The binder covers a largely nonpolar patch of beta strands on its target, the ChsH2 C-terminal OB-fold domain-containing protein from the Terrabacteria group, and reaches onto neighbouring helices and arginine-bearing loops. All structures and binding outcomes here come from prediction, not experiment.

Target sequence: MSRSAEENIIYEGRIRMPYTWAAGETSSYFLTQLRDHAKLWGTRCSACQMIFIPPRKNCPRCVTADTNWVELPSRGVLQTYTVINFSEPLLQPSEPPYIYGIVKLDGADTGLTHFLGEVDPEKLRTGMRMEAVFKKKEERCGRITDLLYFRPEGGSGL

Starting minibinder, 63 residues: GVYIFDTKQEAIDKMESEMSGEDITYMDDPEDDLVLAADLKQGLMFLIMKRNGKFYLFINEAH

The two are predicted to dock like this:
């Protein structure tokens, strides 16, 4: 499916996320950096200095202010999580449980929602240090799943 | 819960109908079938993915 850059999605009763630019341009840079370099990029508002991930072309708080790309560390703090006990294999070949959470990367002002891995769900705690795990370069294809999951820092490599 | 739809847009529309937070943001890449989002104010987390030609929306309470 193809959509022109001027097509916007309007959602009733909530903060709108206008696609004033083809969302693909901002997403393409983010996903290309992930695919090619295993790096996570956010955007900093030139006015309020807030750093957003997922990246935004325009600052949602300052409306007209431009944003600039900022590389973020692939580490952060777990803000919250949930566990899916649905038994079907969905995105990954592993069997349930599937765990996903919000990880606030060091230096970011927003959290990134993504899968968690290499952890017993009973041991997850808000405030835990988390680190990214990426697919091998030859397996990365320019999708968000090139980032496999976040795992407890030190729980798998310390 | 889980909801099943024929199209990605239907799953997104349902997901957003369940959102009430004012600072929700998520990536919607038209080239990708996956959406991950959260509404921290409500403590809800959302996952959209495609399986067997259908789009599944998972809505779960966060811890």
């Amino acid at each position: 499916m193809s959509r022109s850059a001027e097509e916007n999605i309007i959602y009733e009763g909530r903060i709108r996320m206008p696609y004033t630019w083809a969302a693909g341009e901002t997403s393409s840079y983010f996903l290309t950096q992930l695919r090619d370099h295993a790096k996570l990029w956010g955007t900093r508002c030139s006015a309020c200095q807030m750093i957003f991930i997922p990246p935004r072309k325009n600052c949602p708080r300052c409306v007209t202010a431009d944003t600039n790309w900022v590389e973020l560390p692939s580490r952060g703090v777990l803000q919250t999580y949930t566990v899916i006990n649905f038994s079907e294999p969905l995105l990954q070949p592993s069997e349930p449980p599937y765990i996903y959470g919000i990880v606030k990367l060091d230096g970011a002002d927003t959290g990134l929602t993504h899968f968690l891995g290499e952890v017993d769900p009973e041991k997850l705690r808000t405030g835990m240090r988390m680190e990214a795990v990426f697919k091998k370069k030859e397996e990365r294809c320019g999708r968000i799943t090139d980032l496999l999951y976040f795992r407890p820092e030190g729980g798998s490599g310390l | 819960g889980v909801y099943i739809f024929d199209t990605k847009q239907e799953a997104i529309d349902k997901m957003e109908s369940e959102m009430s937070g004012e600072d929700i943001t998520y990536m919607d890449d038209p080239e990708d079938d996956l959406v991950l989002a959260a509404d921290l104010k409500q403590g809800l987390m959302f996952l959209i993915m495609k399986r067997n030609g259908k789009f599944y929306l998972f809505i779960n309470e966060a811890h």

At the outset, the binder's Leu34, Leu36, Met45 and Leu47 lie against a target surface that includes Tyr100 and Phe115. A binder loop carrying Met27 crosses the target's Phe30 and Pro54, and the binder's C-terminus runs alongside target residues 80 to 82. Each step makes substitutions in the parent sequence, meaning the best design so far.

## Step 1: position 12

With isoleucine 12 changed to glutamate, the target is predicted to be engaged less well than by the parent sequence. Neither residue makes a lasting target contact from this site in the binder's first helix. The binder nevertheless shifts, and its Met27 leaves the target's Phe30. The cost may be indirect, perhaps through poorer packing of the helix.

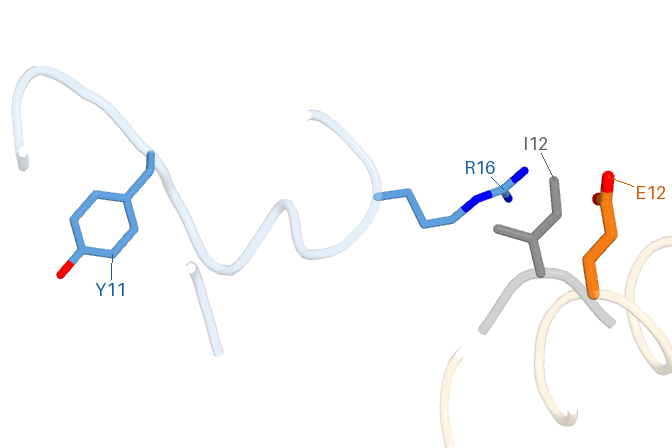
Isoleucine 12 to glutamate near the target's Tyr11 and Arg16, with the old side chain gray, the new one orange and target residues blue. Here and below, any dashes link polar atoms that lie close in one sampled model; only those that persist from model to model count as bonds in the text.

## Step 2: position 23

The predicted effect of aspartate 23 to glutamate is neutral. The longer side chain just grazes the target's Arg61, where aspartate had no consistent partner, and this seems too little to matter. The parent sequence stays.

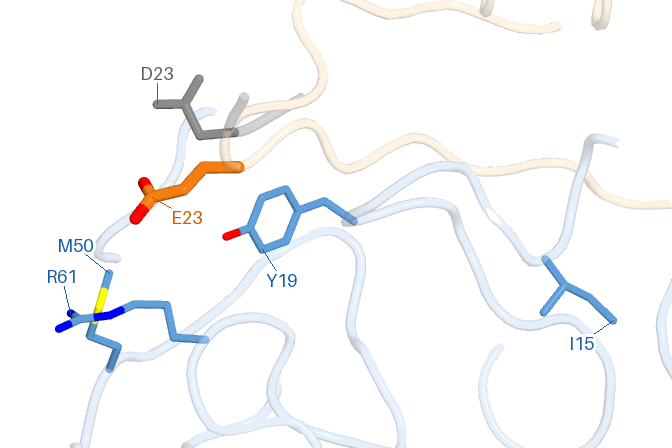
Aspartate 23 to glutamate, with the target's Ile15, Tyr19, Met50 and Arg61.

## Step 3: positions 31 and 46

Together, glutamate 31 to aspartate and phenylalanine 46 to tryptophan confer diminished predicted binding. Position 31 keeps its backbone hydrogen bond to the target's Arg143, and either ring at 46 only brushes the target's Tyr100. The binder even gains contacts with the target's Tyr98, so the interface does not explain the loss.

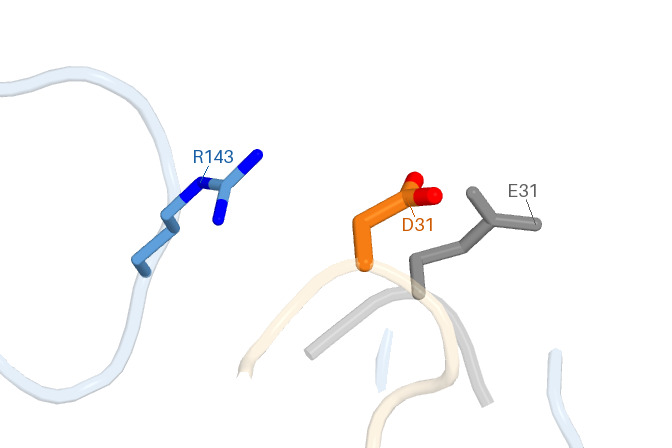
Glutamate 31 to aspartate beside the target's Arg143.

## Step 4: positions 26 and 38

With tyrosine 26 to methionine and alanine 38 to histidine in place, modelled engagement is weaker. Met26 trades a glancing contact with the target's Pro54 for packing on its Tyr19. His38 meets the target's Ile102 as alanine did, but the binder moves and its Leu40 loses that same residue. Crowding by histidine is plausible, though either substitution could be responsible.

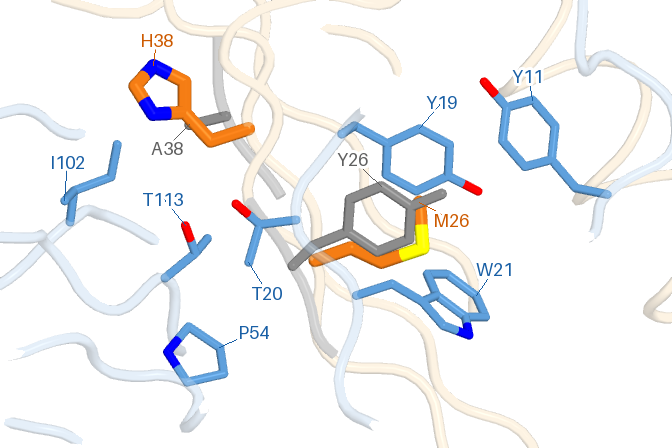
Tyrosine 26 to methionine and alanine 38 to histidine, with target residues including Tyr19, Pro54 and Ile102.

## Step 5: positions 25 and 51

The combined effect of threonine 25 to aspartate and arginine 51 to lysine is a reduction in predicted binding. Asp25 turns a marginal contact with the target's Arg56 into a salt bridge and packs on its Tyr19. Position 51 remains peripheral, skimming the target's Gln92 and Glu95 instead of Leu90. These apparently favorable contacts leave the decline unexplained.

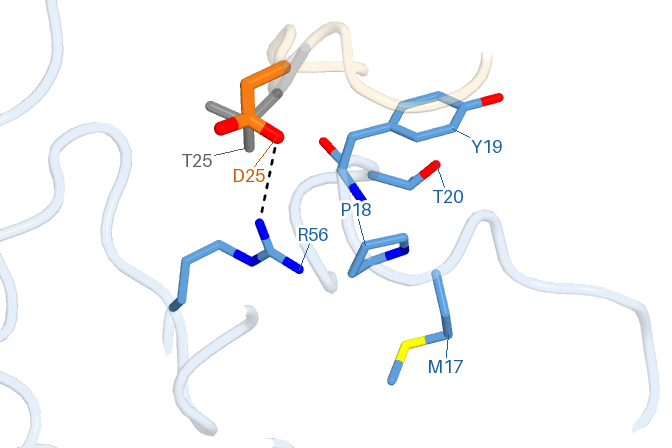
Threonine 25 to aspartate, with target residues including Tyr19 and Arg56.

## Step 6: position 63

Histidine 63 to threonine confers essentially no change in predicted binding and is not kept. Both residues pack on the target's Tyr81 and use their backbone to hydrogen bond with it and with Thr80. Threonine adds a bond to the Tyr81 backbone, but the shared main-chain pairing probably does most of the work.

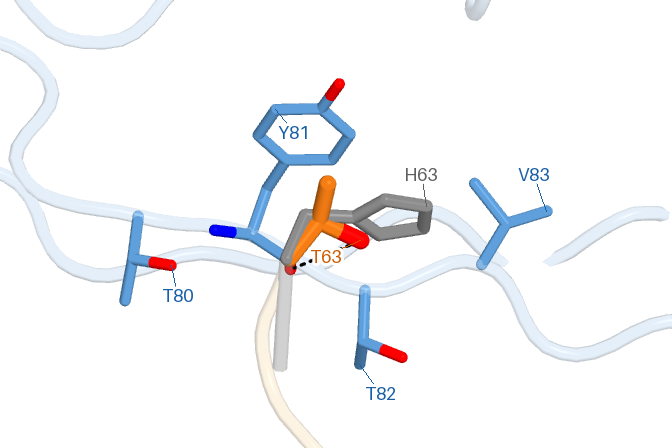
Histidine 63 to threonine alongside the target's Thr80, Tyr81, Thr82 and Val83.

## Step 7: positions 37 and 46

With alanine 37 to threonine and phenylalanine 46 to asparagine, the target is expected to be held less well. Ala37 hardly reached the target's Thr113, whereas Thr37 makes a backbone hydrogen bond to its Tyr100 as the binder repositions. Asn46, like phenylalanine, scarcely meets Tyr100. Phe46 may support the binder's own fold, but neither of its replacements is tested alone.

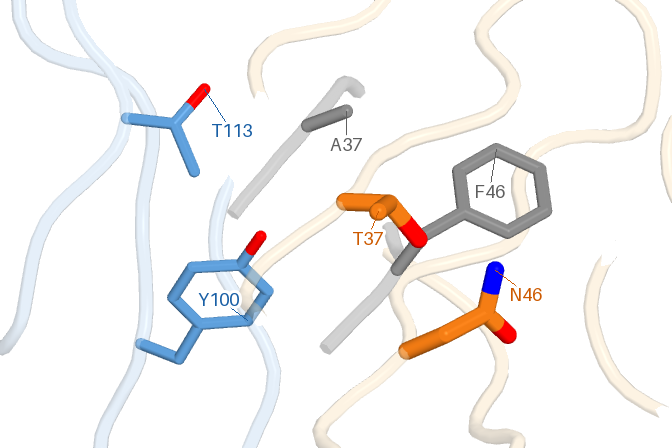
Alanine 37 to threonine and phenylalanine 46 to asparagine, with the target's Tyr100 and Thr113.

## Step 8: positions 22 and 31

The computed effect of glutamate 22 to alanine with glutamate 31 to aspartate is neutral, and neither is retained. Ala22 lightly contacts the target's Arg56 and Pro60, where glutamate had no stable partner. Asp31 preserves the backbone bond to the target's Arg143, though it sits near the like-charged target residue Glu7. Its tolerance here suggests that Trp46 was the likelier problem in step 3.

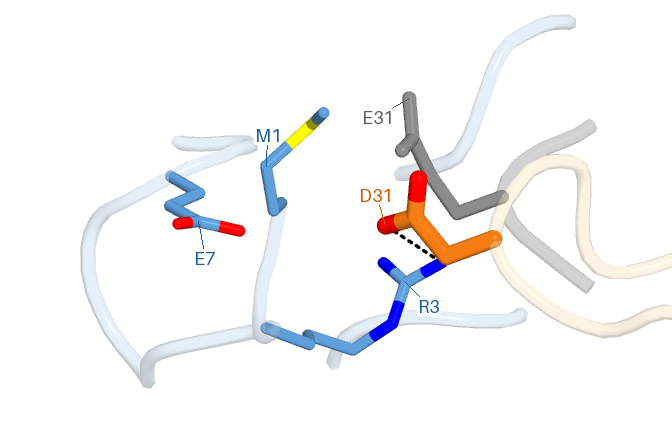
Glutamate 31 to aspartate, with the target's Met1, Arg3 and Glu7.

## Step 9: position 16

Glutamate 16 to valine confers weaker predicted binding. This helical binder residue gives up a salt bridge with the target's Arg14 and packs on its Pro18 instead. A small nonpolar contact apparently does not replace the charge pair, and valine is also less suited to a helix.

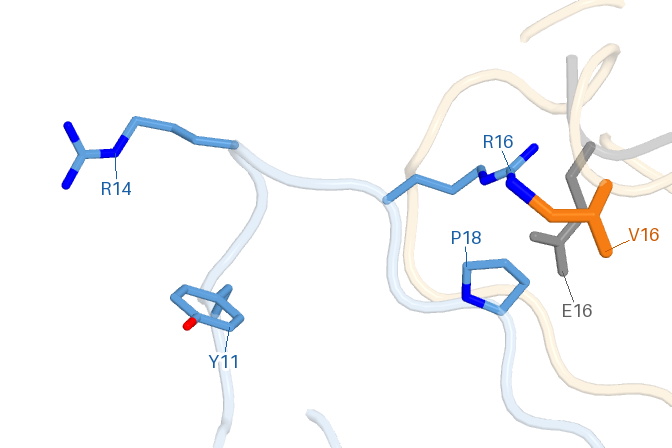
Glutamate 16 to valine, with the target's Tyr11, Arg14, Arg16 and Pro18.

## Step 10: position 32

With aspartate 32 changed to tyrosine, predicted engagement falls below that of the parent sequence. Tyrosine still packs on the target's Arg143, but a hydrogen bond replaces the salt bridge. The binder shifts and its Glu31 loses the backbone bond to that arginine, suggesting that a small acid fits this loop better than a bulky ring.

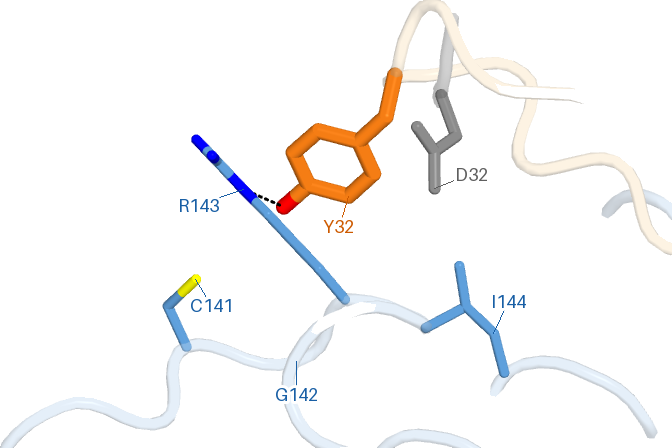
Aspartate 32 to tyrosine, with the target's Cys141, Gly142, Arg143 and Ile144.

## Step 11: positions 16 and 27

The effect of glutamate 16 to isoleucine plus methionine 27 to lysine is a drop in modelled binding. Ile16 rests on the target's Met17 and cannot form the bridge to Arg14. In a shifted complex, Lys27 leaves the target's Ser27, Phe30 and Pro54 for Trp21 and Ile144. Losing a charge pair and putting a charge on a nonpolar patch could both contribute.

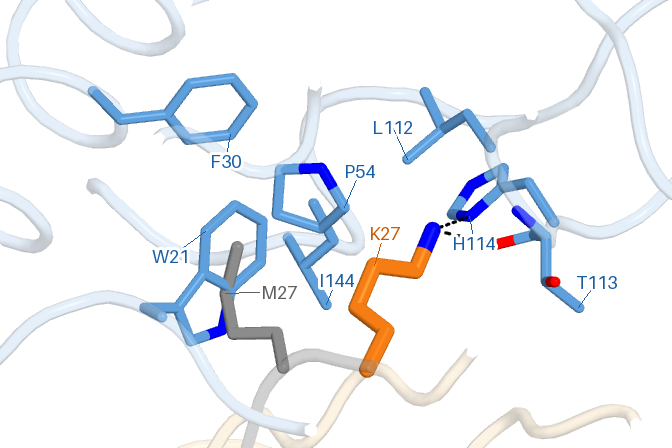
Methionine 27 to lysine, with target residues including Trp21, Phe30, Pro54 and Ile144.

## Step 12: positions 22 and 25

Glutamate 22 to leucine and threonine 25 to asparagine together confer improved predicted binding, and both enter the parent sequence. Where threonine only grazed the target's Arg56, Asn25 packs against it and hydrogen bonds to the target backbone at Ile53 and Pro54. An amide can donate to backbone carbonyls, which may secure this loop. Leu22, like glutamate, has no persistent contact here, while the binder's Met49 and Arg51 gain packing on the target's Tyr98 and Pro93, respectively. Asn25 offers the clearer explanation, but its share is not isolated.

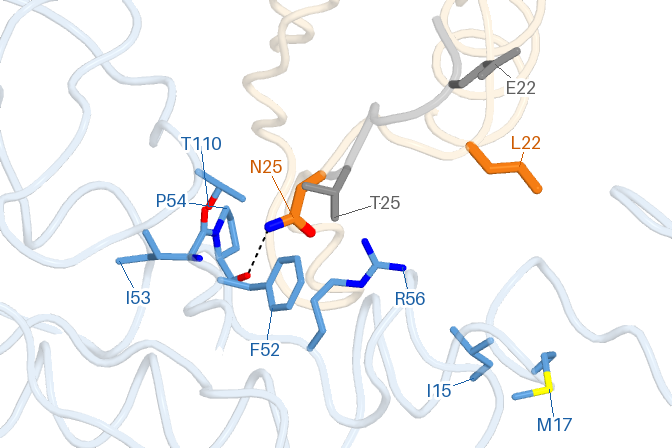
Threonine 25 to asparagine and glutamate 22 to leucine, with target residues including Ile53, Pro54 and Arg56.

## Step 13: position 27

With methionine 27 changed to glutamine, the target is predicted to be bound less well. Glutamine keeps the target's Pro54 but leaves Ser27, Phe30 and Leu31, reaching Trp21 and the Thr113 backbone instead. The binder moves, and its Asn25 loses the target's Pro54 and Arg56. Methionine's nonpolar side chain seems to help seat the whole loop.

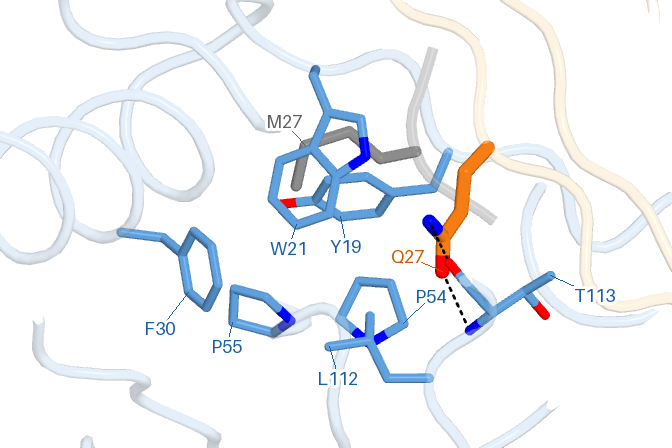
Methionine 27 to glutamine, with target residues including Trp21, Phe30, Pro54 and Thr113.

## Step 14: position 40

The predicted effect of leucine 40 to glutamine is an improvement, and it joins the parent sequence. Gln40 retains leucine's packing on the target's Ile102 and adds a hydrogen bond to its Gln79. A side chain with a nonpolar stem and a polar tip appears to suit this mixed surface.

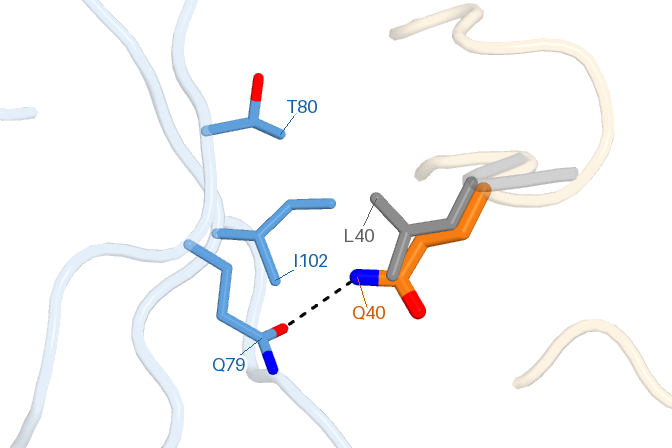
Leucine 40 to glutamine, with the target's Gln79, Thr80 and Ile102.

## Step 15: position 27

Methionine 27 to glutamine, now alongside Gln40, confers diminished predicted binding. Glutamine stays on the target's Phe30 and Pro54 and hydrogen bonds to its Ser27, but loses Leu31. Elsewhere, the binder's Phe58 comes off the target's Leu91. As in step 13, a new hydrogen bond does not seem to repay lost nonpolar packing.

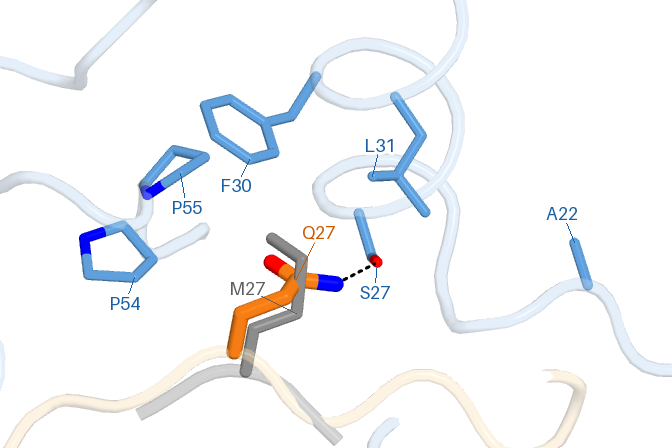
Methionine 27 to glutamine, with target residues including Ser27, Phe30, Leu31 and Pro54.

## Step 16: position 26

With tyrosine 26 changed to arginine, modelled engagement is far worse than for the parent sequence. Both side chains merely skim the target's Pro54, yet the binder's Asn25 loses its bond to the Pro54 backbone and its Asp29 leaves the target's Leu31. Tyrosine may help shape the loop, an idea also compatible with step 4.

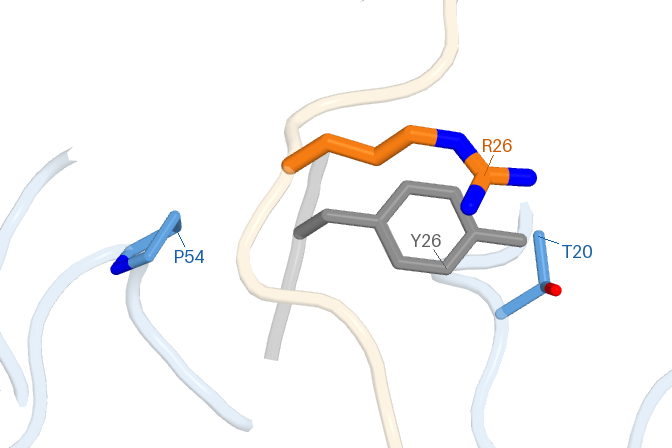
Tyrosine 26 to arginine, with the target's Thr20 and Pro54.

## What the predictions favor

The best design comes from step 14 and carries Leu22, Asn25 and Gln40. Its predicted binding is far better than that of the starting design, and its interface is modelled with confidence.

Final sequence: GVYIFDTKQEAIDKMESEMSGLDINYMDDPEDDLVLAADQKQGLMFLIMKRNGKFYLFINEAH

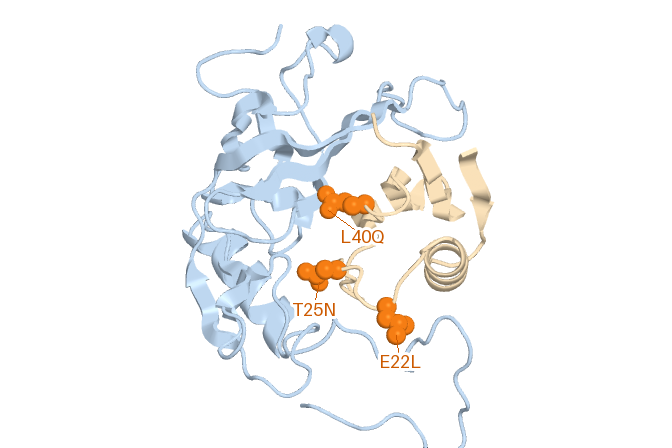
The final complex, with the target pale blue, the binder pale orange and side chains that differ from the start as orange spheres.

In the models, the binder's Leu34, Leu36, Met45, Leu47 and Phe58 form a nonpolar centre over the target's Tyr100, Phe115, Ile84 and Phe86, although none of these positions is varied. Binder residues 61 and 63 hold the adjacent target strand through backbone bonds, with histidine or threonine acceptable at 63.

Around that centre, the predictions favor methionine at binder position 27 against the target's Phe30, Leu31 and Pro54, and glutamine at 40 to span its Ile102 and Gln79. They also favor asparagine at 25, bonded to the target's Pro54 backbone, together with leucine at 22, which rests on the target's Arg16 in the final model. Acids are preferred to the alternatives tried at 16 and 32, though their initial salt bridges are not evident in that model.

The predictions argue against glutamine at 27, arginine at 26 and glutamate at 12, and less certainly against lysine at 27 or replacing Phe46. Binder residues with little target contact are therefore not automatically free to change, and an added polar bond appears most useful when the existing packing survives.